Engineer: The target is a DUF2786 domain-containing protein from Neisseriaceae, or possibly one domain of it, and the binder is a nanobody.

Target sequence: MDKEKALEKIKKCLALSQSANEHEAAQALKQAQALMRQHGISDAEVALSDIREHSCAGRTAAKMPGWQAMLANTVAGAFGCGWYLGGDWREPRIRYYGVDNKAELAAYAYDVLLRQVKAARKDYMATVLKRVRLAKNKTYRADEFCKGWILGVQRKVGKFANGEREQALLQQFGDNLGLNQTKTRESTPGGHAKQAGNLDRFLGHEKGKHAQLHHAMGGEDLKRLGAT

Starting nanobody: EVQLVESGGGLVQPGRSLTLSCAASGFDVEINDVGWYRQAPGKQRELVAAISFGNLNYADSVKGRFTISRDNAKNSIYLQMNSLRPEDTALYYCAASDGFGGVTRKYWGQGTQVTVSS

Predicted starting complex, target first:
Amino acid sequence: MDKEKALEKIKKCLALSQSANEHEAAQALKQAQALMRQHGISDAEVALSDIREHSCAGRTAAKMPGWQAMLANTVAGAFGCGWYLGGDWREPRIRYYGVDNKAELAAYAYDVLLRQVKAARKDYMATVLKRVRLAKNKTYRADEFCKGWILGVQRKVGKFANGEREQALLQQFGDNLGLNQTKTRESTPGGHAKQAGNLDRFLGHEKGKHAQLHHAMGGEDLKRLGAT
Amino acid sequence: EVQLVESGGGLVQPGRSLTLSCAASGFDVEINDVGWYRQAPGKQRELVAAISFGNLNYADSVKGRFTISRDNAKNSIYLQMNSLRPEDTALYYCAASDGFGGVTRKYWGQGTQVTVSS
């Protein structure tokens, strides 16, 4: 029996050990402990096996724009998850990790919101920023719009409060990954573009608070986001 | 390069007020986690107040007396400390976290001393 199958069986036995039937619970616990000793599996490893991962569908740059990392953080906070860049360095993807089905929900929510903010950014560049001539200023202002947009989403959703056990598991899982910090890039504005960034954040915020999430998710998923 | 510079510490009498400031550079206080920690002599560093995801968090010992705030235009955070007590005496640190990708990097200022003494 490989370690993954052993962990699966151990978890089933530990779940059964919660039974109201005292004999069944005792036998299940003994079996779980025996499997743990046989395969050299610690209590910590069993607890960490409760963490599941899910990749986002959308690809991202290895050096992503700061607003894109901000979106990843916002979704992670809303679902009580962590995240990292995983996969091939040519085509990295954001991966979420969390208990139960939270990582899958987070990954889906990220993909939906990413599509919306990218569309809003493209429209903003084609309309409000149409007459901005210098590419670095146009990029800076569009990025500030995106940051505002994401702040608007944050106003719409609350941060999920994990229990102490779940938070400790997430921390341990993240530490075990041994990841370097995700690199981001920030635009550098020329003169007057920096002052205009406050307007771009405000206009982004007004758009972002109307983000459409519940059309792509069921009602139960919206409860987990705390959406109005 | 991220830098955090605290100011506003000092010696004050019990019951008085003090405002701490933290100027940030190379780092955006609006979109990242920011907060104040303190360390009294012989004790571990503890969280005093934080802004995370727009939520305000306070240690129980300071609720109702201390207020964290930020000024996005100045890229600064503040700690308003009212009704100061001798037990608030500590070295106060500004802290920031950019949490990008499950690997949290914390940045610390050098600290500013607050002494509350009758």

Where do they meet?

Analyst: These structures and binding effects are a model's predictions, presumably reasonable but not measured. With each chain numbered sequentially, not by an antibody scheme, the target site spans helices bearing M70, N73, L151 and R201, a strand at W83, and loops around K159 and Q181. The binder's CDR1 faces target R201, CDR2 faces K159, and CDR3 reaches Q181.

Engineer: Each step alters the template, the best binder so far. How does F53→H/R105→Q stack up against the start?

Analyst: Behind it in predicted binding. Binder F53 rests against target T74, G77, Q154 and K159, while binder R105 hydrogen-bonds to target Q181. The smaller, more polar histidine may cover its patch less well, but the variant cannot be placed reliably.

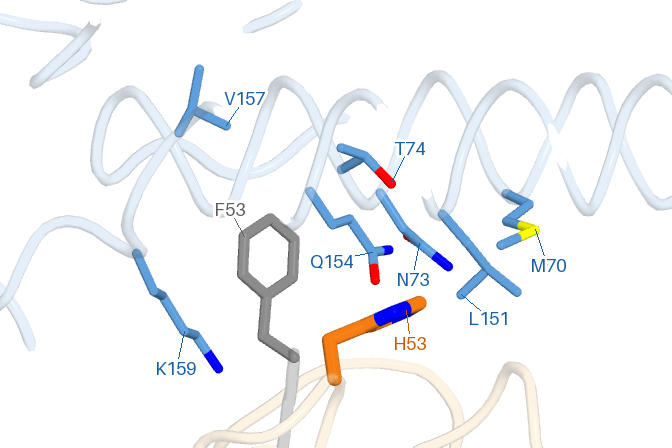
F53→H laid onto the template's pose, with the old side chain gray, the new one orange, and target residues including T74, Q154 and K159 blue. These views use one predicted model apiece and draw its polar contacts as dashes; the description keeps to bonds found in a majority of the models.

Engineer: Is binding gained or reduced with N55→Y/G101→R?

Analyst: Reduced, as modelled. Binder N55 has no consistent partner, and G101 only grazes target W83, Y84 and T182. Arginine could crowd that space or restrict the loop's shape, though no dependable pose confirms either.

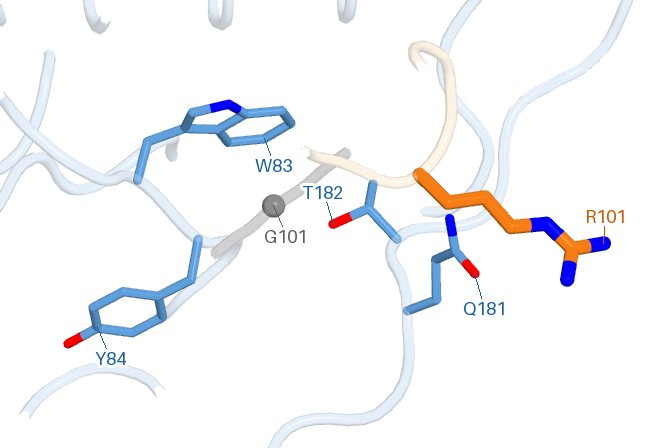
G101→R laid onto the template's pose, near target W83, Y84 and T182.

Engineer: Does L56→I/D98→E cost us anything?

Analyst: Yes, predicted binding drops. Binder L56 makes no lasting contact, while D98 hydrogen-bonds to target Q181. Glutamate keeps the charge and extends its reach, but with the new pose uncertain, the contacts leave the loss unexplained.

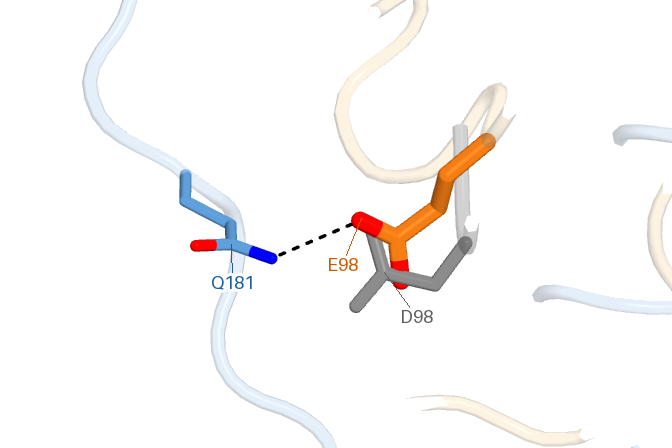
D98→E beside target Q181.

Engineer: Could you say whether I31→V/F53→V is favourable?

Analyst: Unfavourable, by prediction. Binder I31 lies against target M70 and K147, and F53 covers the target patch around T74. Both side chains shrink, which plausibly removes useful packing, although the variant's placement is unresolved.

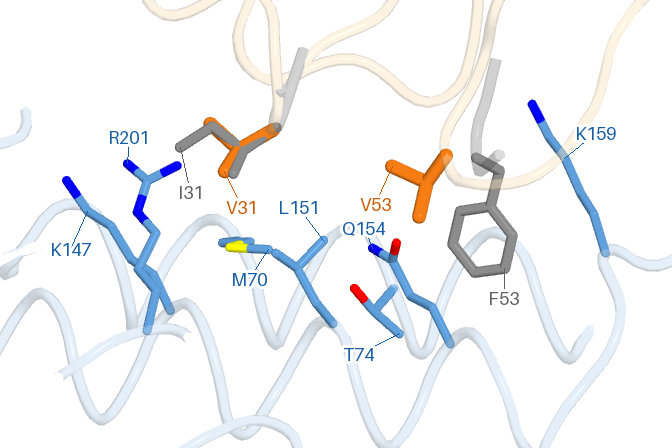
I31→V/F53→V laid onto the template's pose, near target M70, T74, K147 and Q154.

Engineer: How does D98→I/F100→V compare with the template?

Analyst: Ahead in predicted binding, so it becomes the template. Binder position 98 gives up its hydrogen bond to target Q181, and position 100 moves from target A69 to Q181. Binder S52 and R105 also lose hydrogen bonds to target K159 and Q181, and binder I31 leaves target K147. These are mostly losses, so they do not explain the gain.

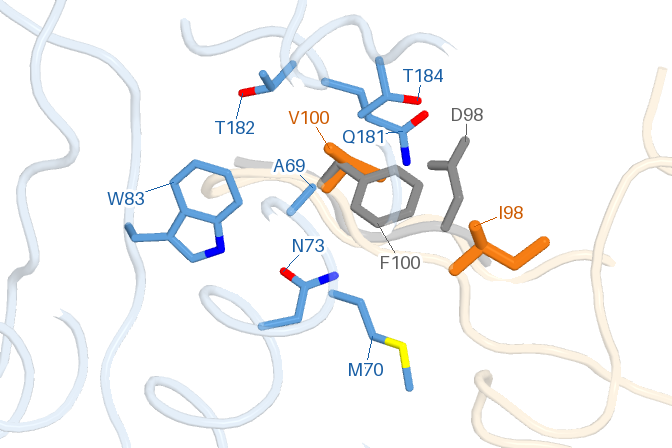
D98→I/F100→V with target A69, W83 and Q181.

Engineer: Does binding rise or fall with F53→L/G54→L?

Analyst: It is predicted to fall sharply. In the template, F53 spans target T74, G77, Q154 and V157 through K159, and binder G54 brushes target R155. No reliable pose emerges. Leucine may be a poor substitute for the flat ring, or the loop may need glycine's flexibility.

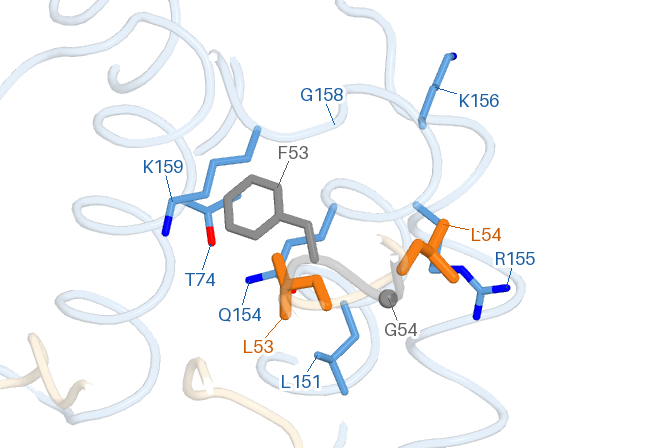
F53→L/G54→L laid onto the template's pose, near target T74, Q154, R155 and K159.

Engineer: Is there a cost to V103→L/R105→Y?

Analyst: Yes, a large computed loss. Binder V103 sits against target L179, and binder R105 now only skims target Q181. Leucine may be too long or tyrosine's ring awkward to fit, but there is no trustworthy new pose to judge from.

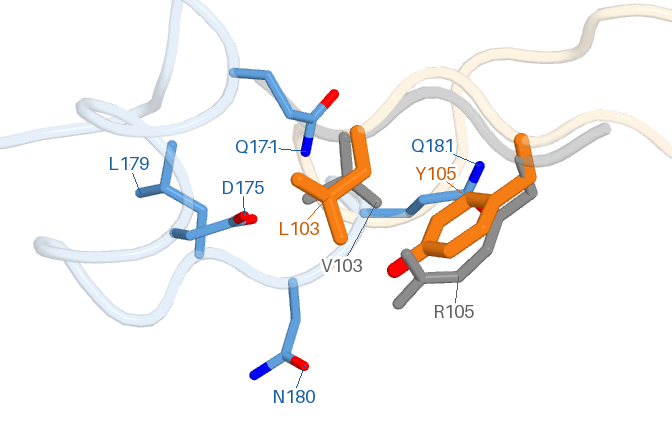
V103→L/R105→Y laid onto the template's pose, near target L179, N180 and Q181.

Engineer: Is V100→Y/V103→G a favourable change?

Analyst: Yes, favourable as modelled, and both are carried forward. Binder Y100 keeps the contact with target Q181, reaches T184, and forms backbone-mediated hydrogen bonds with Q181 and T182. Binder G103 leaves target L179, bonds to Q181, and takes over binder G102's backbone pairing with target W83. Binder G101 and G102 gain backbone bonds to target L85 and Q181 respectively, and binder F53 adds target A78. Glycine may let CDR3 lie closer while tyrosine covers more surface, but their contributions cannot be separated.

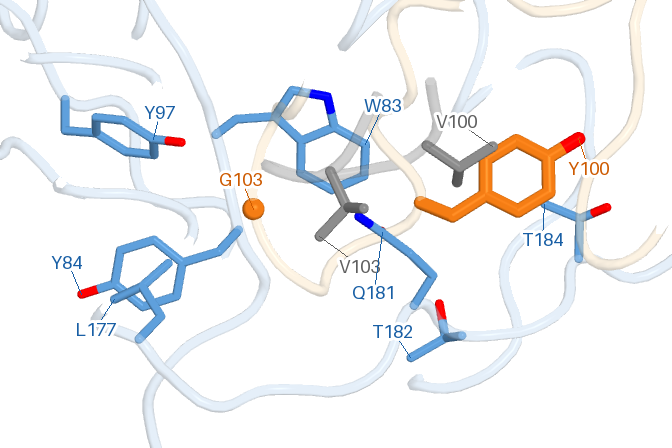
V100→Y/V103→G with target W83, Q181, T182 and T184.

Engineer: Where does G99→R/Y100→M stand against that template?

Analyst: Far behind in predicted binding. The backbone of binder G99 bonds to target N73, and Y100 engages the target loop around T182. Arginine may not fit there, and methionine lacks tyrosine's ring and hydroxyl, but the new contacts are too uncertain to read.

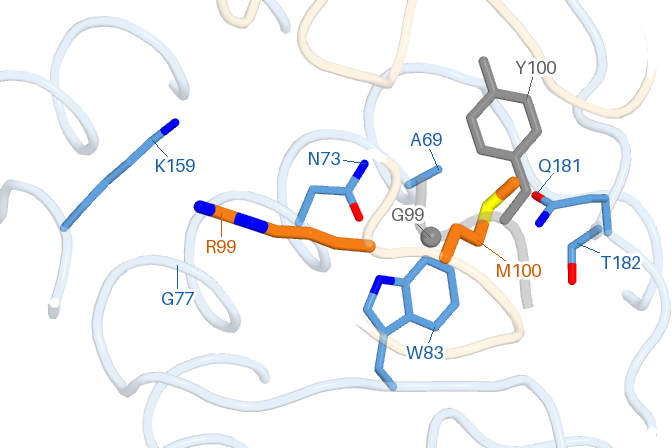
G99→R/Y100→M with target N73, W83, Q181 and T182.

Engineer: Is binding gained or reduced with D33→L/G102→V?

Analyst: Greatly reduced, the prediction says. Binder D33 forms a salt bridge with target K159, and G102 bonds through its backbone to target Q181. Leucine cannot pair with a charge, and branched valine could distort CDR3. The variant finds no convincing pose, and either change could be responsible.

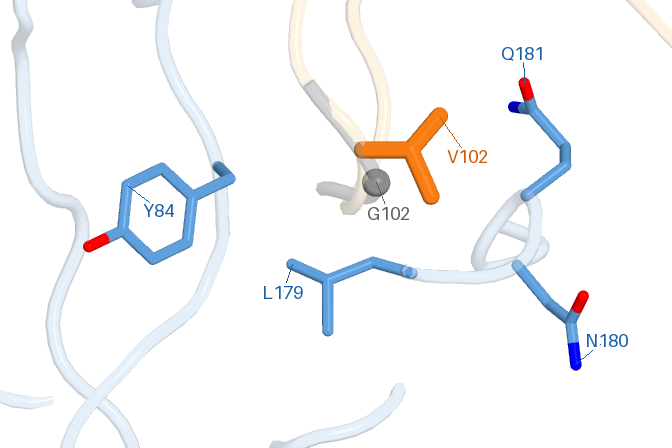
G102→V with target Y84, L179, N180 and Q181.

Engineer: Do we lose anything with N32→E/S52→R?

Analyst: No, it gains predicted binding and becomes the template. Binder position 32 loses its hydrogen bond to target N73, and R52, like the serine, only grazes target K159. The pose shifts, however. Binder Y100 trades packing against target Q181 for W83, binder G102 swaps its Q181 bond for backbone pairing with target W83, and binder G101 releases target L85. The benefit may come from this repositioning, since neither new side chain holds the target firmly.

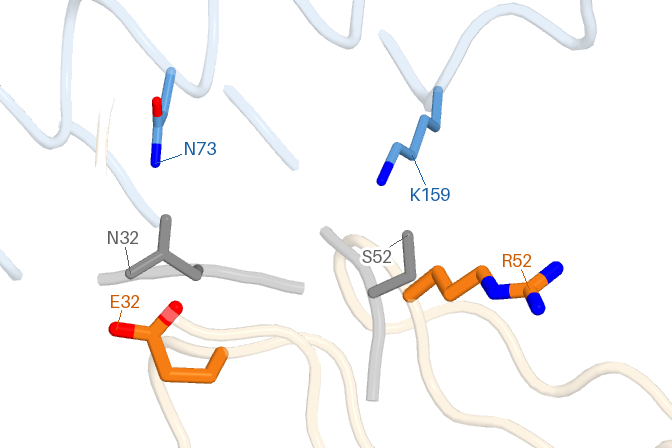
N32→E/S52→R with target N73 and K159.

Engineer: Would you call G99→T/Y100→T favourable?

Analyst: No, it is predicted to be strongly unfavourable. Binder Y100 now nestles among target A69, M70, N73, W83 and T184, and G99 still bonds to target N73. Threonine is probably too short to replace the ring and may constrain the backbone at 99, though the variant's pose is unsettled.

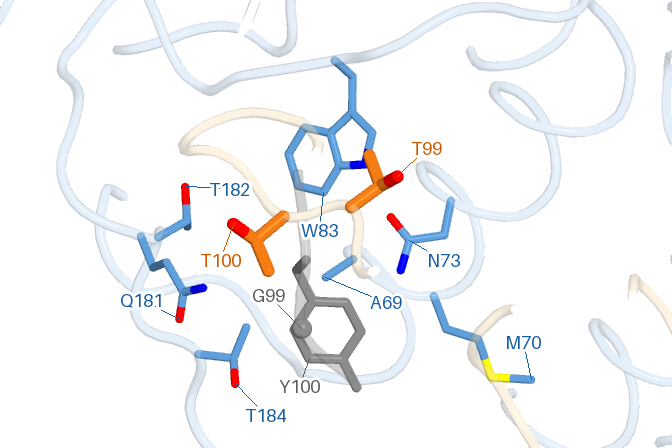
G99→T/Y100→T with target A69, M70, N73 and W83.

Engineer: How does E30→D/Y100→S stack up?

Analyst: Far behind on computed binding. Binder D30 keeps the salt bridge to target R201 but loses glutamate's contact with L151. Binder S100 only brushes target N73, W83 and Q181. Shortening both side chains seems to remove packing that a retained charge pair cannot make up for.

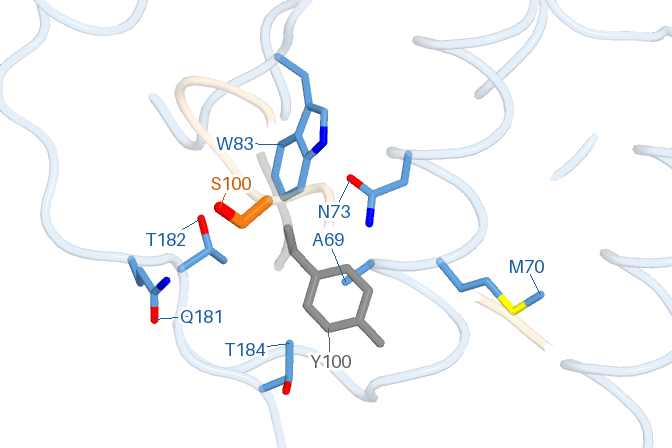
Y100→S with target A69, M70, N73, W83 and T184.

Engineer: Does G99→D/Y100→L raise or lower binding?

Analyst: It lowers predicted binding steeply. Binder D99 retains the backbone bond to target N73. Binder L100 touches target Q181 and bonds through the backbone with T182, abandoning tyrosine's contacts, while binder F53 loses target G77. Hydrophobicity alone may not suffice at 100, though the new charge at 99 could also hurt.

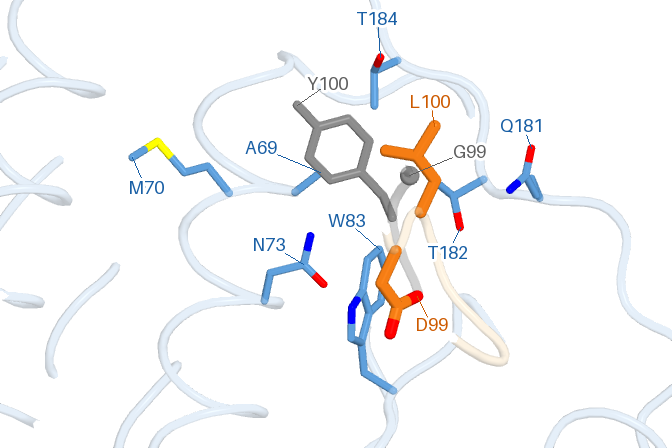
G99→D/Y100→L with target N73, W83, Q181 and T182.

Engineer: Does E30→D/I98→V cost us anything?

Analyst: Yes, some binding is expected to be lost. Binder D30 makes only glancing contact with target L151 and R201, where glutamate packs and forms a salt bridge. Neither residue at binder position 98 steadily meets the target, so the shorter acid is the likelier cause, though it is not isolated.

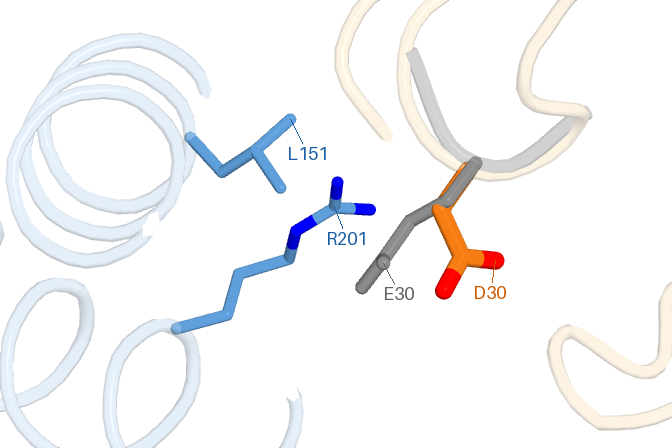
E30→D with target L151 and R201.

Engineer: Is G99→I/G103→A favourable for binding?

Analyst: No, the modelled loss is large. Binder I99 keeps the backbone bond to target N73 and also presses against it, while binder A103 loses glycine's light touch on target N180 and Q181. Binder Y100 slips off target W83 and onto Q181. Added bulk at the glycines may therefore misplace an otherwise unchanged tyrosine.

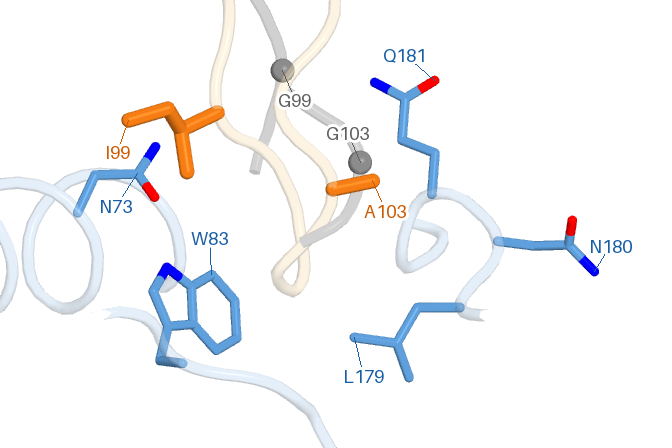
G99→I/G103→A with target N73, W83, N180 and Q181.

Engineer: How does R52→I/Y100→G fare against the template?

Analyst: Far behind in predicted binding. Binder R52 hardly meets target K159, whereas Y100 fills the space beside target M70 and W83. Removing that ring is a plausible cause, but no credible pose results, and an indirect effect at 52 remains possible.

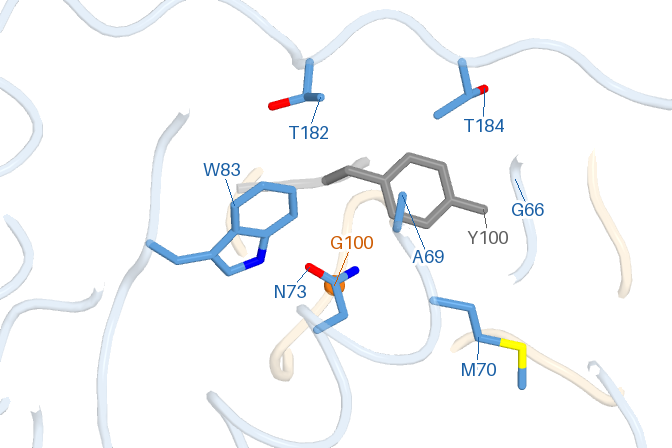
Y100→G laid onto the template's pose, near target A69, M70, N73 and W83.

Engineer: Which design ranks best overall?

Analyst: The template that takes in D98→I/F100→V, then V100→Y/V103→G, then N32→E/S52→R. It is predicted to bind far better than the start, with a confidently modelled interface.

Its sequence: EVQLVESGGGLVQPGRSLTLSCAASGFDVEIEDVGWYRQAPGKQRELVAAIRFGNLNYADSVKGRFTISRDNAKNSIYLQMNSLRPEDTALYYCAASIGYGGGTRKYWGQGTQVTVSS

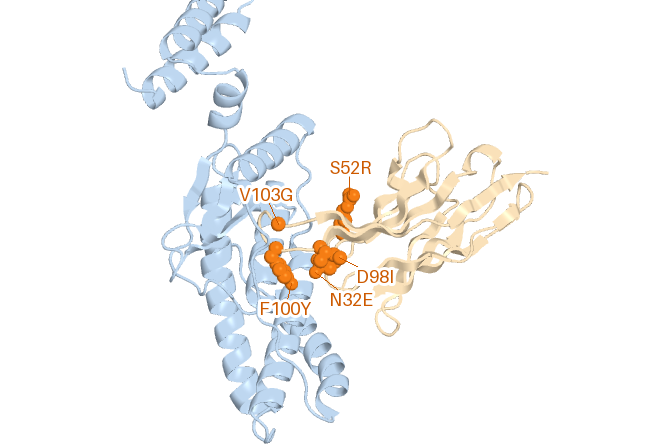
The whole final complex, with the target pale blue, the binder pale orange, and side chains that differ from the start as orange spheres.

Engineer: What does this target want from a binder?

Analyst: The predictions favour acids facing its basic residues: binder D28 and E30 at target R201, and binder D33 at target K159. Glutamate seems to suit position 30 because it also reaches target L151. For packing, they favour binder I31 against target M70 and K147, phenylalanine at binder 53 across target T74, G77, Q154, G158 and K159, and tyrosine at binder 100 among target A69, M70, N73, W83 and T184.

They also favour glycines around that tyrosine. Binder G99 and G101 bond through their backbones to target N73, binder G102 pairs with the backbone of target W83, and binder G103 probably leaves room for this approach. Binder E32, R52 and I98 belong to the best design but make little direct contact.

Since every step pairs two changes, each single-position preference is an inference. With that limit, the predictions argue against shortening binder E30 or I31, removing the charge of D33, replacing F53 or Y100 with smaller side chains, and adding bulk to the CDR3 glycines.